Student: The target is the bacterial protein NifX: MKVAFATQDLKRVDAHFGWAKNIAIYDVDPDGHRFVEAVEFDGDLKEDGNEDKLAPKIEAIKDCAILYVAAIGGSGAARVVANNIHPMKVTQPEEISDLLGKLQAVLAGTPPPWLRKALAKGQERVLDFEE

The starting minibinder is: RKKKFLAFLLFYDDEELIEFLKDMAKYLRKNGFKKYSKEEKENFKSFYEDYFGDEDAFYYFLNQ

The predicted pose of the binder on its target:
């Protein structure tokens, strides 16, 4: 499944979603994780009078199941959840590698229901599992 | 009821999760929940239900 991280330095989750310089995207399975891409955004997009500054970021993460952020406002959260993406706020800057390891361990064990749904989103349930 | 899975597995404080859910509902109240598609509305309902086990949880928060 794809997981997105709002980051300034591509190493830590340290950015507010609305003005993150980068979104780093990884593919995570119980067996491992791999870097997919980093999408760079103009840092001047924040606080520009309620224009739709989030649309490029939402488009970049549409296929992701989870979005890690250091902060996110109600509007950003609503946009993310409306797209069936699970926003997760960290309480302090966390290394992306550490979060990936923890998430991988959860996936290898008994993931909670919401995380099992997130895995299913990454697999596109429409016709892939029907008989 | 609070979701210990989330707090344990993702290092999220249950109180921070509740405040996050309240903040999102507050935004939706003030900025127009009706503009969302049926699918988007279901995504909101499902998100809240995943943490509370109650299909009406979203509307409970929305009406605060």

Tutor: All structures and changes in binding here are predictions, not measurements.

Student: The first round makes Y12F and E40I in the binder. Tyr12 rests on target Met88 and Lys89, hydrogen-bonding to the latter's backbone; Glu40 touches target Ala82. Would this variant be preferred over the start?

Tutor: No, predicted binding is far worse, with no reliable pose. Both edits remove polar groups, but their effects can't be separated.

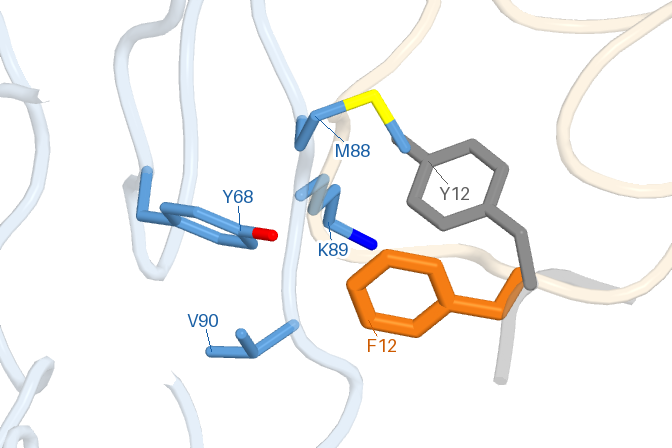
Y12F overlaid on the earlier pose near target Met88 and Lys89, with the old side chain gray, the new orange and the target blue. Only one of the repeated predictions is pictured each time, with dashes for its possible hydrogen bonds; the discussion ignores those that don't recur across predictions.

Student: Y12M replaces that same tyrosine, alongside E15K and L28V in helix 1. Glu15 has no stable contact, and Leu28 grazes target Ala78. Which way does binding move?

Tutor: Upward, as predicted, making this the baseline. Met12 touches only target Lys89, so the tyrosine's hydrogen bond seems dispensable. The contacts don't explain the gain.

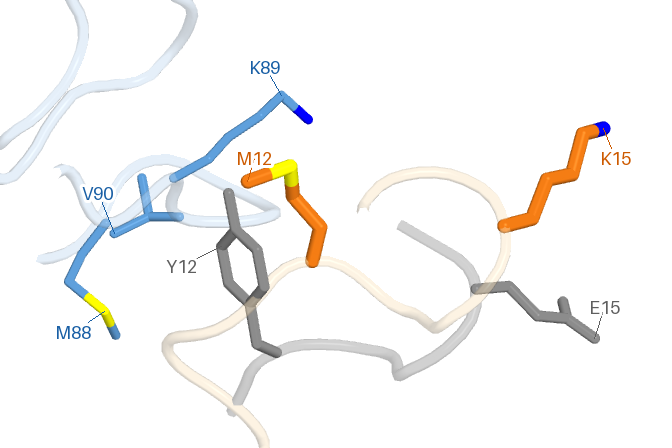
Y12M and E15K with target Met88 and Lys89.

Student: Next come E16S, M24I, V28L and E49K. Met24 covers target Ala77, Ala78 and Val81; the others contribute little contact. True or false: this outperforms the baseline.

Tutor: False, the predictions roughly tie. Ile24 keeps both alanines, which may be enough.

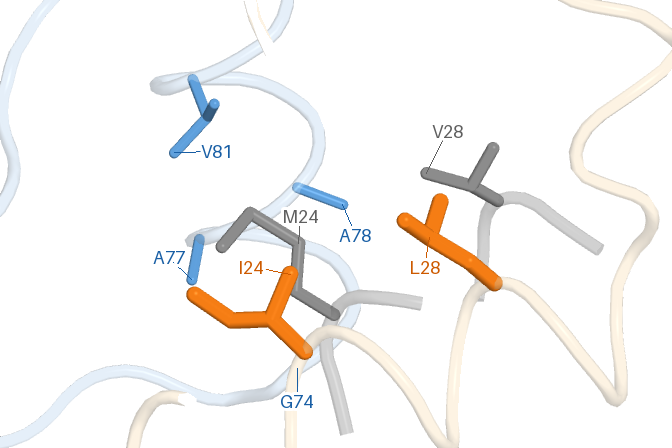
M24I and V28L with target Ala77, Ala78 and Val81.

Student: Are D23H, S46E, F47T and E49W favourable? In helix 2, Phe47 lies against target Val81, His86 and Pro87, and Ser46 hydrogen-bonds to target Lys117. The other two are peripheral.

Tutor: Strongly unfavourable in prediction, with no dependable pose. Threonine probably can't fill the ring's space, though any of the edits could contribute.

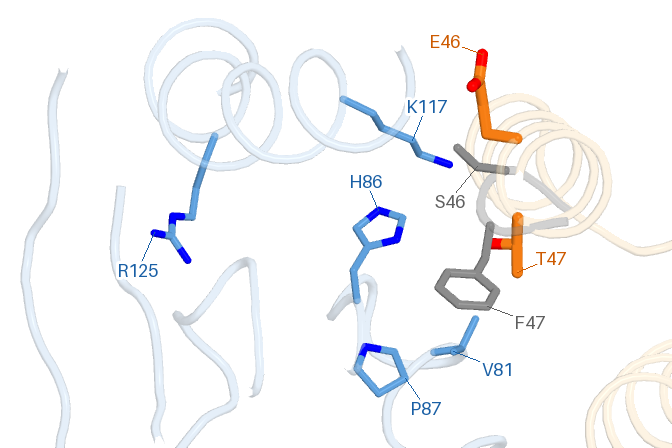
F47T and S46E with target Val81, His86 and Lys117.

Student: M24I returns with F20M. Phe20, in helix 1, contacts target Ile72, Ala77 and Pro87. How does the pair fare?

Tutor: Predicted binding is better, and both carry forward. Met20 keeps only Pro87 and Ile24 the alanines, while binder Phe11 gains target Tyr68 and Lys102. Slimmer side chains may let the binder settle differently.

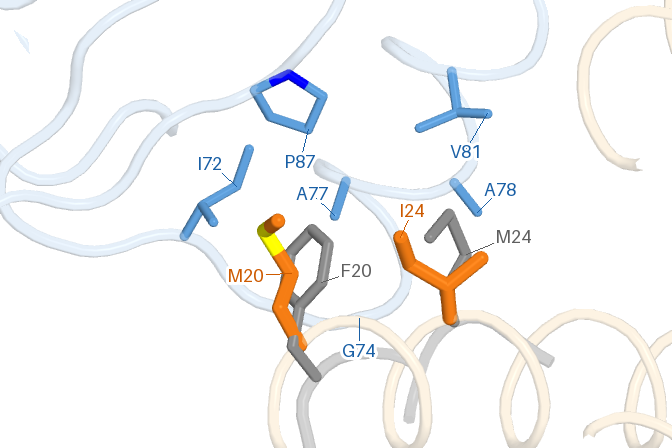
M24I and F20M with target Ile72, Ala77 and Pro87.

Student: Would L10I, F11I, M12Y and D50A be preferred? Leu10 skims target Val106, Phe11 has those new contacts, and Met12 touches target Met88 and Lys89. Asp50 hydrogen-bonds to target His86, touches Trp114 and forms a salt bridge with Lys117.

Tutor: No, neither design is predicted to bind better. Positions 11 and 12 disengage and Ala50 keeps only Trp114, but Ile10 reaches target Tyr68 and Leu99, perhaps compensating.

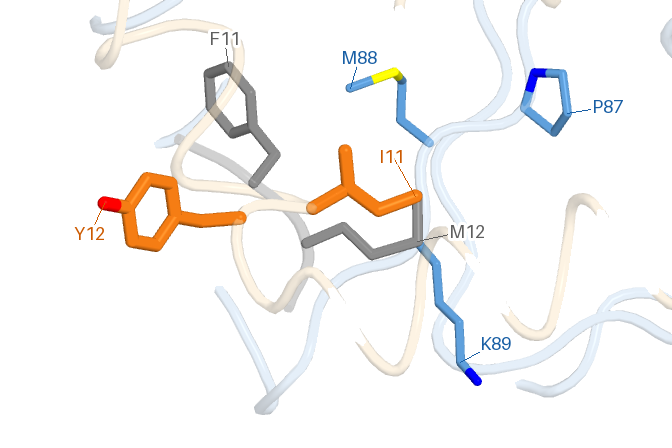
F11I and M12Y, old binder overlaid on the new pose, with target Met88 and Lys89.

Student: Which direction for D13H and Y51L? Asp13 brushes target Thr91; Tyr51 packs against and hydrogen-bonds to target His86.

Tutor: No predicted shift. His13 settles on Thr91 and Leu51 loses contact, suggesting that Tyr51's bond isn't essential.

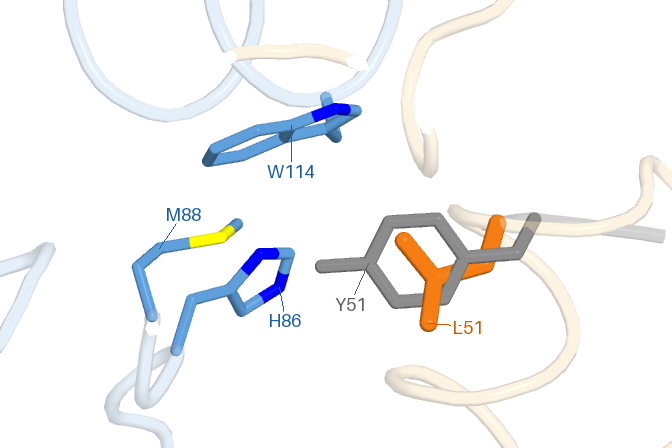
Y51L with target His86 and Trp114.

Student: Phe8 touches target Met88 and Trp114, Phe11 touches Tyr68 and Lys102, and Glu16 pairs with target Lys89. True or false: F8A, F11L and E16V beat the baseline.

Tutor: False, it's a predicted tie. Ala8 disengages, Leu11 finds target Leu99 and Lys102, and Val16 touches Lys89 without a salt bridge. The binder's loop seems adaptable.

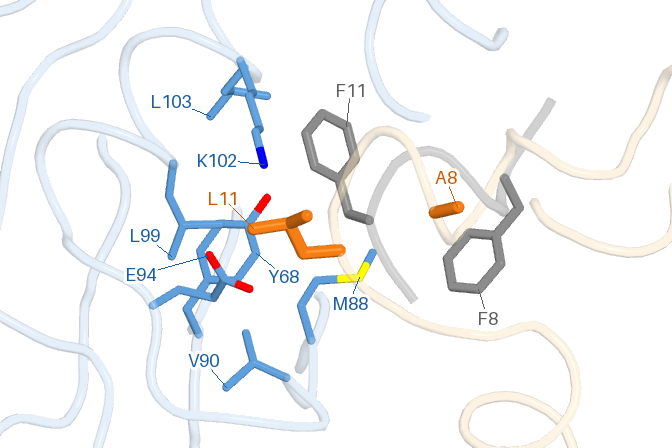
F11L and F8A with target Met88, Leu99 and Lys102.

Student: Are E16N and I24Q favourable, replacing that salt bridge and the isoleucine on target Ala77 and Ala78?

Tutor: The prediction is unfavourable, although Gln24 adds target Val81 and a hydrogen bond to Ala77's backbone. Asn16 still touches Lys89. Since losing the bridge was tolerated before, I suspect the cost of putting an amide on a nonpolar patch.

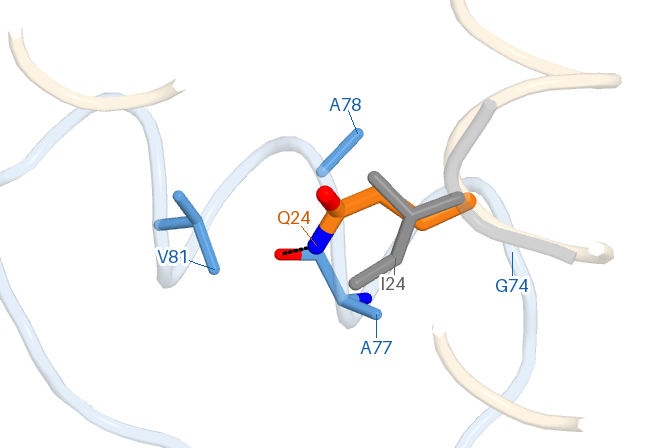
I24Q with target Ala77, Ala78 and Val81.

Student: How do M20L and F47Y fare? Met20 sits on target Pro87, and Phe47 on Val81, His86 and Pro87.

Tutor: About equally with the baseline, by prediction. Leu20 makes only glancing contacts, while Tyr47 retains all three partners, presumably because the ring survives.

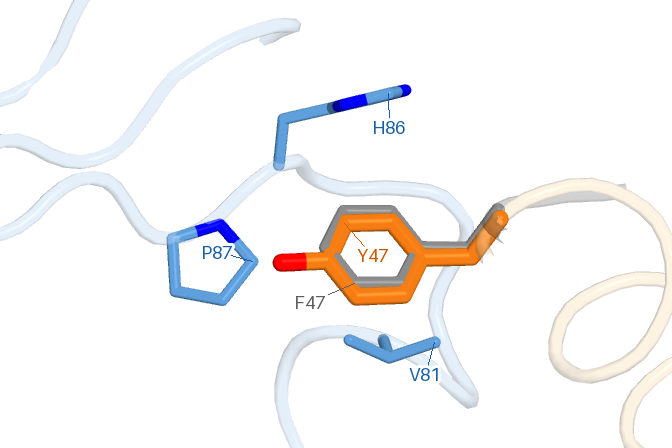
F47Y with target Val81, His86 and Pro87.

Student: Would E40S, F47A, D50Y and Y51F be preferred? Glu40 touches target Ala82, and the other three surround target His86.

Tutor: No, the baseline is predicted to bind far better, and the variant has no trustworthy pose. Losing Phe47's ring is a plausible cause, but it isn't isolated.

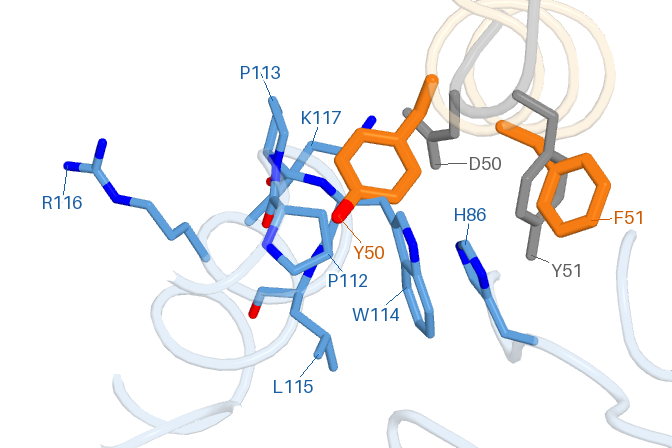
D50Y and Y51F overlaid on the earlier pose, with target His86, Trp114 and Lys117.

Student: Which direction for F8L, N43S and Y51R? Phe8 touches target Met88 and Trp114, and Tyr51 bonds to His86. Asn43 contacts target Ala82 and Asn84, hydrogen-bonding to Ala82's backbone.

Tutor: Computed binding stays level. Leu8 loses contact, Arg51 lies against His86 and Trp114, and Ser43 keeps both neighbours without the bond, which therefore looks optional.

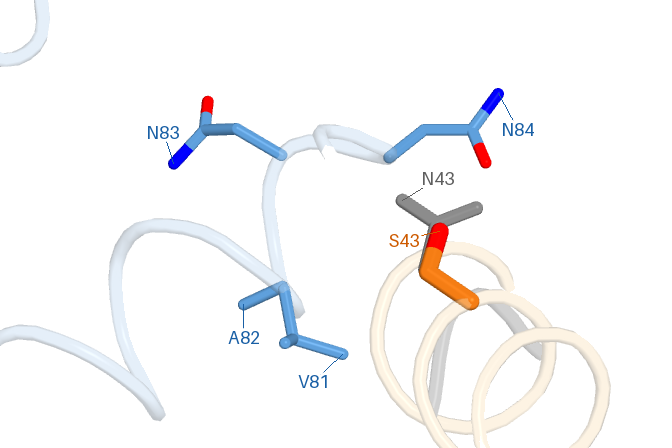
N43S with target Ala82 and Asn84.

Student: True or false: F11Y, E40V and F44W outperform the baseline. Phe11 touches target Tyr68 and Lys102, Glu40 touches Ala82, and Phe44 covers Ala78, Val81 and Ala82.

Tutor: False, predicted binding falls sharply and the pose is uncertain. Tryptophan may crowd the target helix, or Glu40 may matter more than its single contact suggests.

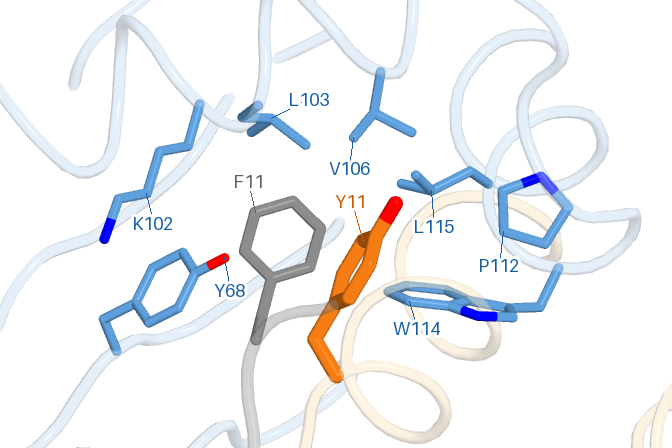
F11Y overlaid on the earlier pose, with target Tyr68 and Lys102.

Student: Are I24G, E40D, N43Q and Y51H favourable? The old residues touch target Ala77 and Ala78, Ala82, Ala82 and Asn84, and His86, respectively.

Tutor: Very unfavourable, as modelled, with no credible pose. Glycine removes a side chain and tends to destabilise helices, making it one suspect.

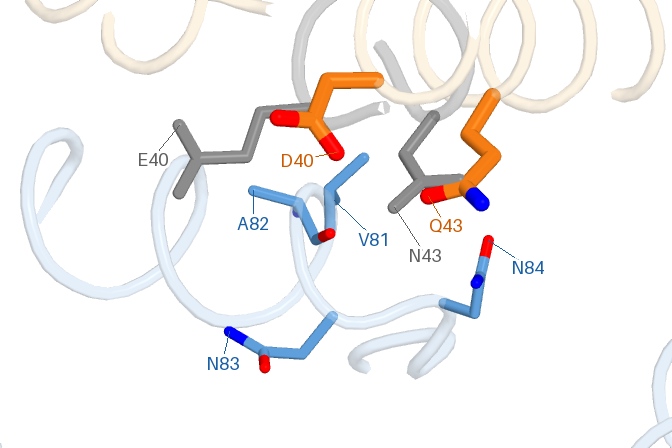
N43Q and E40D with target Ala82 and Asn84.

Student: How do F11I, D23Q, N43F and F44V fare? Phe11 touches target Tyr68 and Lys102, Asp23 grazes Gly74, and Asn43 and Phe44 meet at target Ala82.

Tutor: Far worse in prediction, without a convincing pose. F11I appeared in an earlier tie, so suspicion leans toward the bulkier residue at 43 or the smaller one at 44.

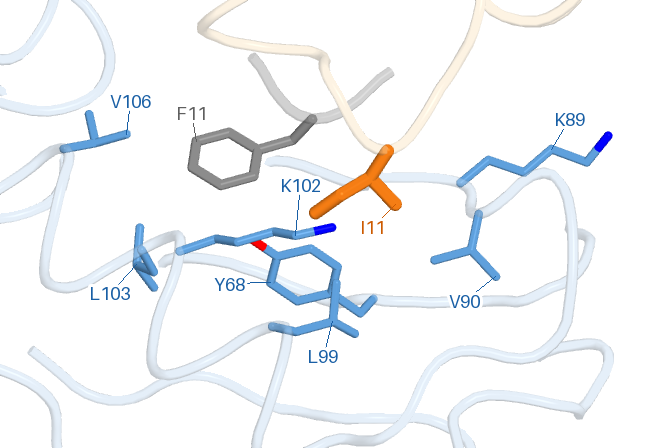
F11I with target Tyr68 and Lys102.

Student: Would F8P, L9K, D56N and F58L be preferred? Phe8 touches target Met88 and Trp114; Leu9 and the two helix 3 residues have no lasting contact.

Tutor: Yes, predicted binding improves, and this becomes the baseline. Pro8 meets target Lys102, and the backbones of Lys9 and Leu10 hydrogen-bond to target Glu94 and Tyr68, respectively. Leu10 also gains Lys102 and Leu103, while Phe11 moves to target Met88, Trp114 and Leu115. The loop's rearrangement probably helps, though no single edit can be credited.

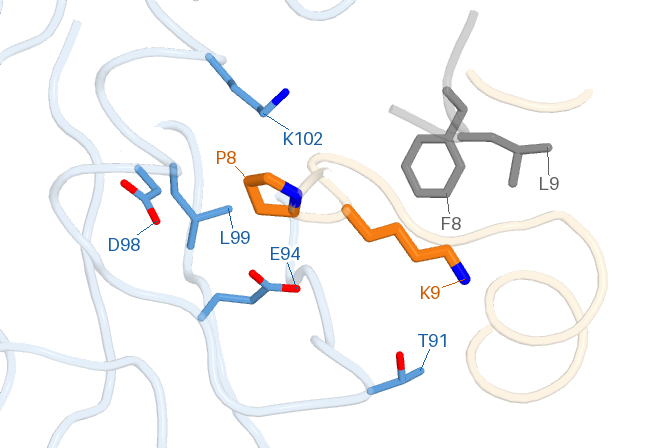
F8P and L9K, old binder overlaid on the new pose, with target Glu94 and Lys102.

Student: Which direction for Y27K, F47D and D50Y? Tyr27 hydrogen-bonds to target Glu51 and covers Gly74, Ser75 and Ala78. Phe47 and Asp50 flank target His86.

Tutor: Steeply downward in prediction, with no reliable pose. A charge at 47 likely suits target Val81 and Pro87 poorly.

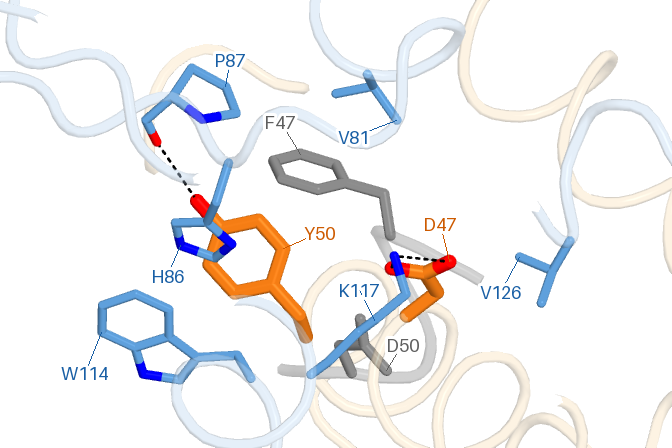
D50Y and F47D with target Val81, His86 and Lys117.

Student: True or false: K9S, Y27F, F44L and Y51F beat the baseline. Lys9, Tyr27 and Tyr51 bond to target Glu94, Glu51 and His86, respectively; Phe44 covers Ala78, Val81 and Ala82.

Tutor: False, it is expected to underperform. All three hydrogen bonds vanish, though Phe27 keeps its packing, and Leu44 holds only Val81. These losses may add up.

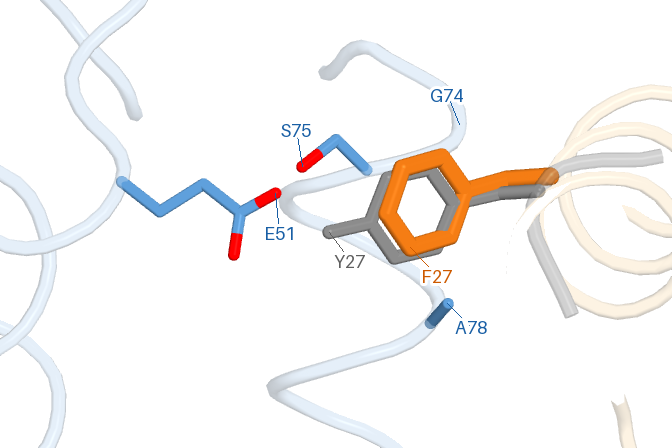
Y27F with target Glu51, Gly74 and Ala78.

Student: Are F44W, F47K and D50Y favourable? The phenylalanines share target Val81, and Asp50 engages target His86, Trp114 and Lys117.

Tutor: Markedly unfavourable by prediction, and the pose shifts. Trp44 adds a hydrogen bond to target Ala78's backbone, but Lys47 keeps only Val81 and Tyr50 disengages, probably loosening the hold around His86.

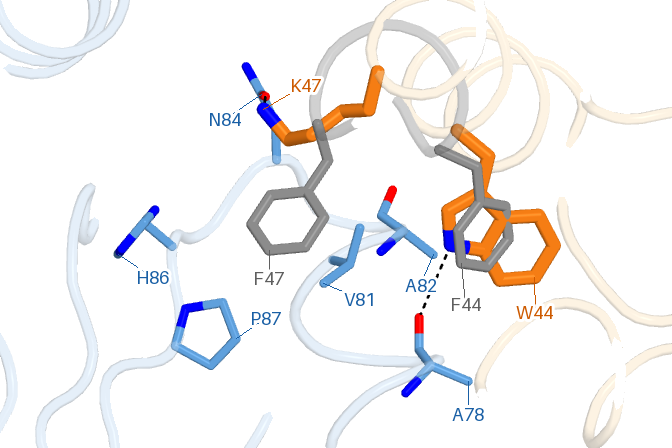
F44W and F47K with target Ala78, Val81 and His86.

Student: Which design is best overall?

Tutor: The one combining Y12M, E15K, L28V, F20M, M24I, F8P, L9K, D56N and F58L. Its interface is confidently modelled, and it is predicted to bind far better than the start: RKKKFLAPKLFMDDKELIEMLKDIAKYVRKNGFKKYSKEEKENFKSFYEDYFGDENALYYFLNQ

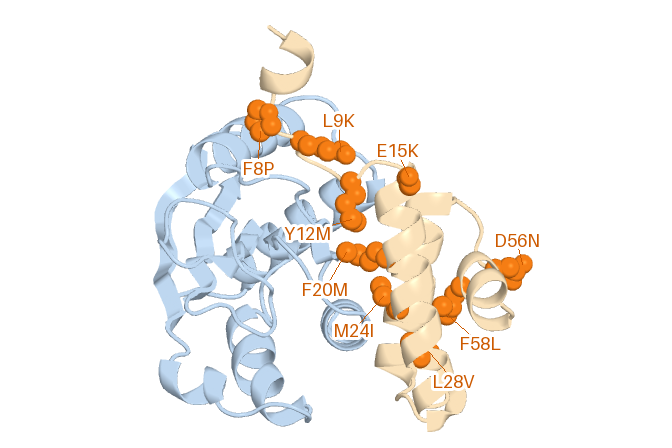
The final complex, target pale blue and binder pale orange, with changed side chains as orange spheres.

Student: What does this target want from a binder?

Tutor: The predictions favour a nonpolar face against the target's Ala77 to Pro87 stretch: phenylalanine at binder position 44, phenylalanine or tyrosine at 47, and medium hydrophobic residues at 20 and 24. They also favour a loop that seats Leu10 and Phe11 between target Tyr68, Leu103 and Trp114, supported by backbone hydrogen bonds.

Keeping Tyr27 and Glu40 looks prudent, since every variant changing them is predicted to do worse, though always alongside other edits. Positions 43, 50 and 51 tolerate some substitutions. With the same caution about combined edits, avoid small or charged residues at 47, resizing 44, glycine or glutamine at 24, and tyrosine at 50.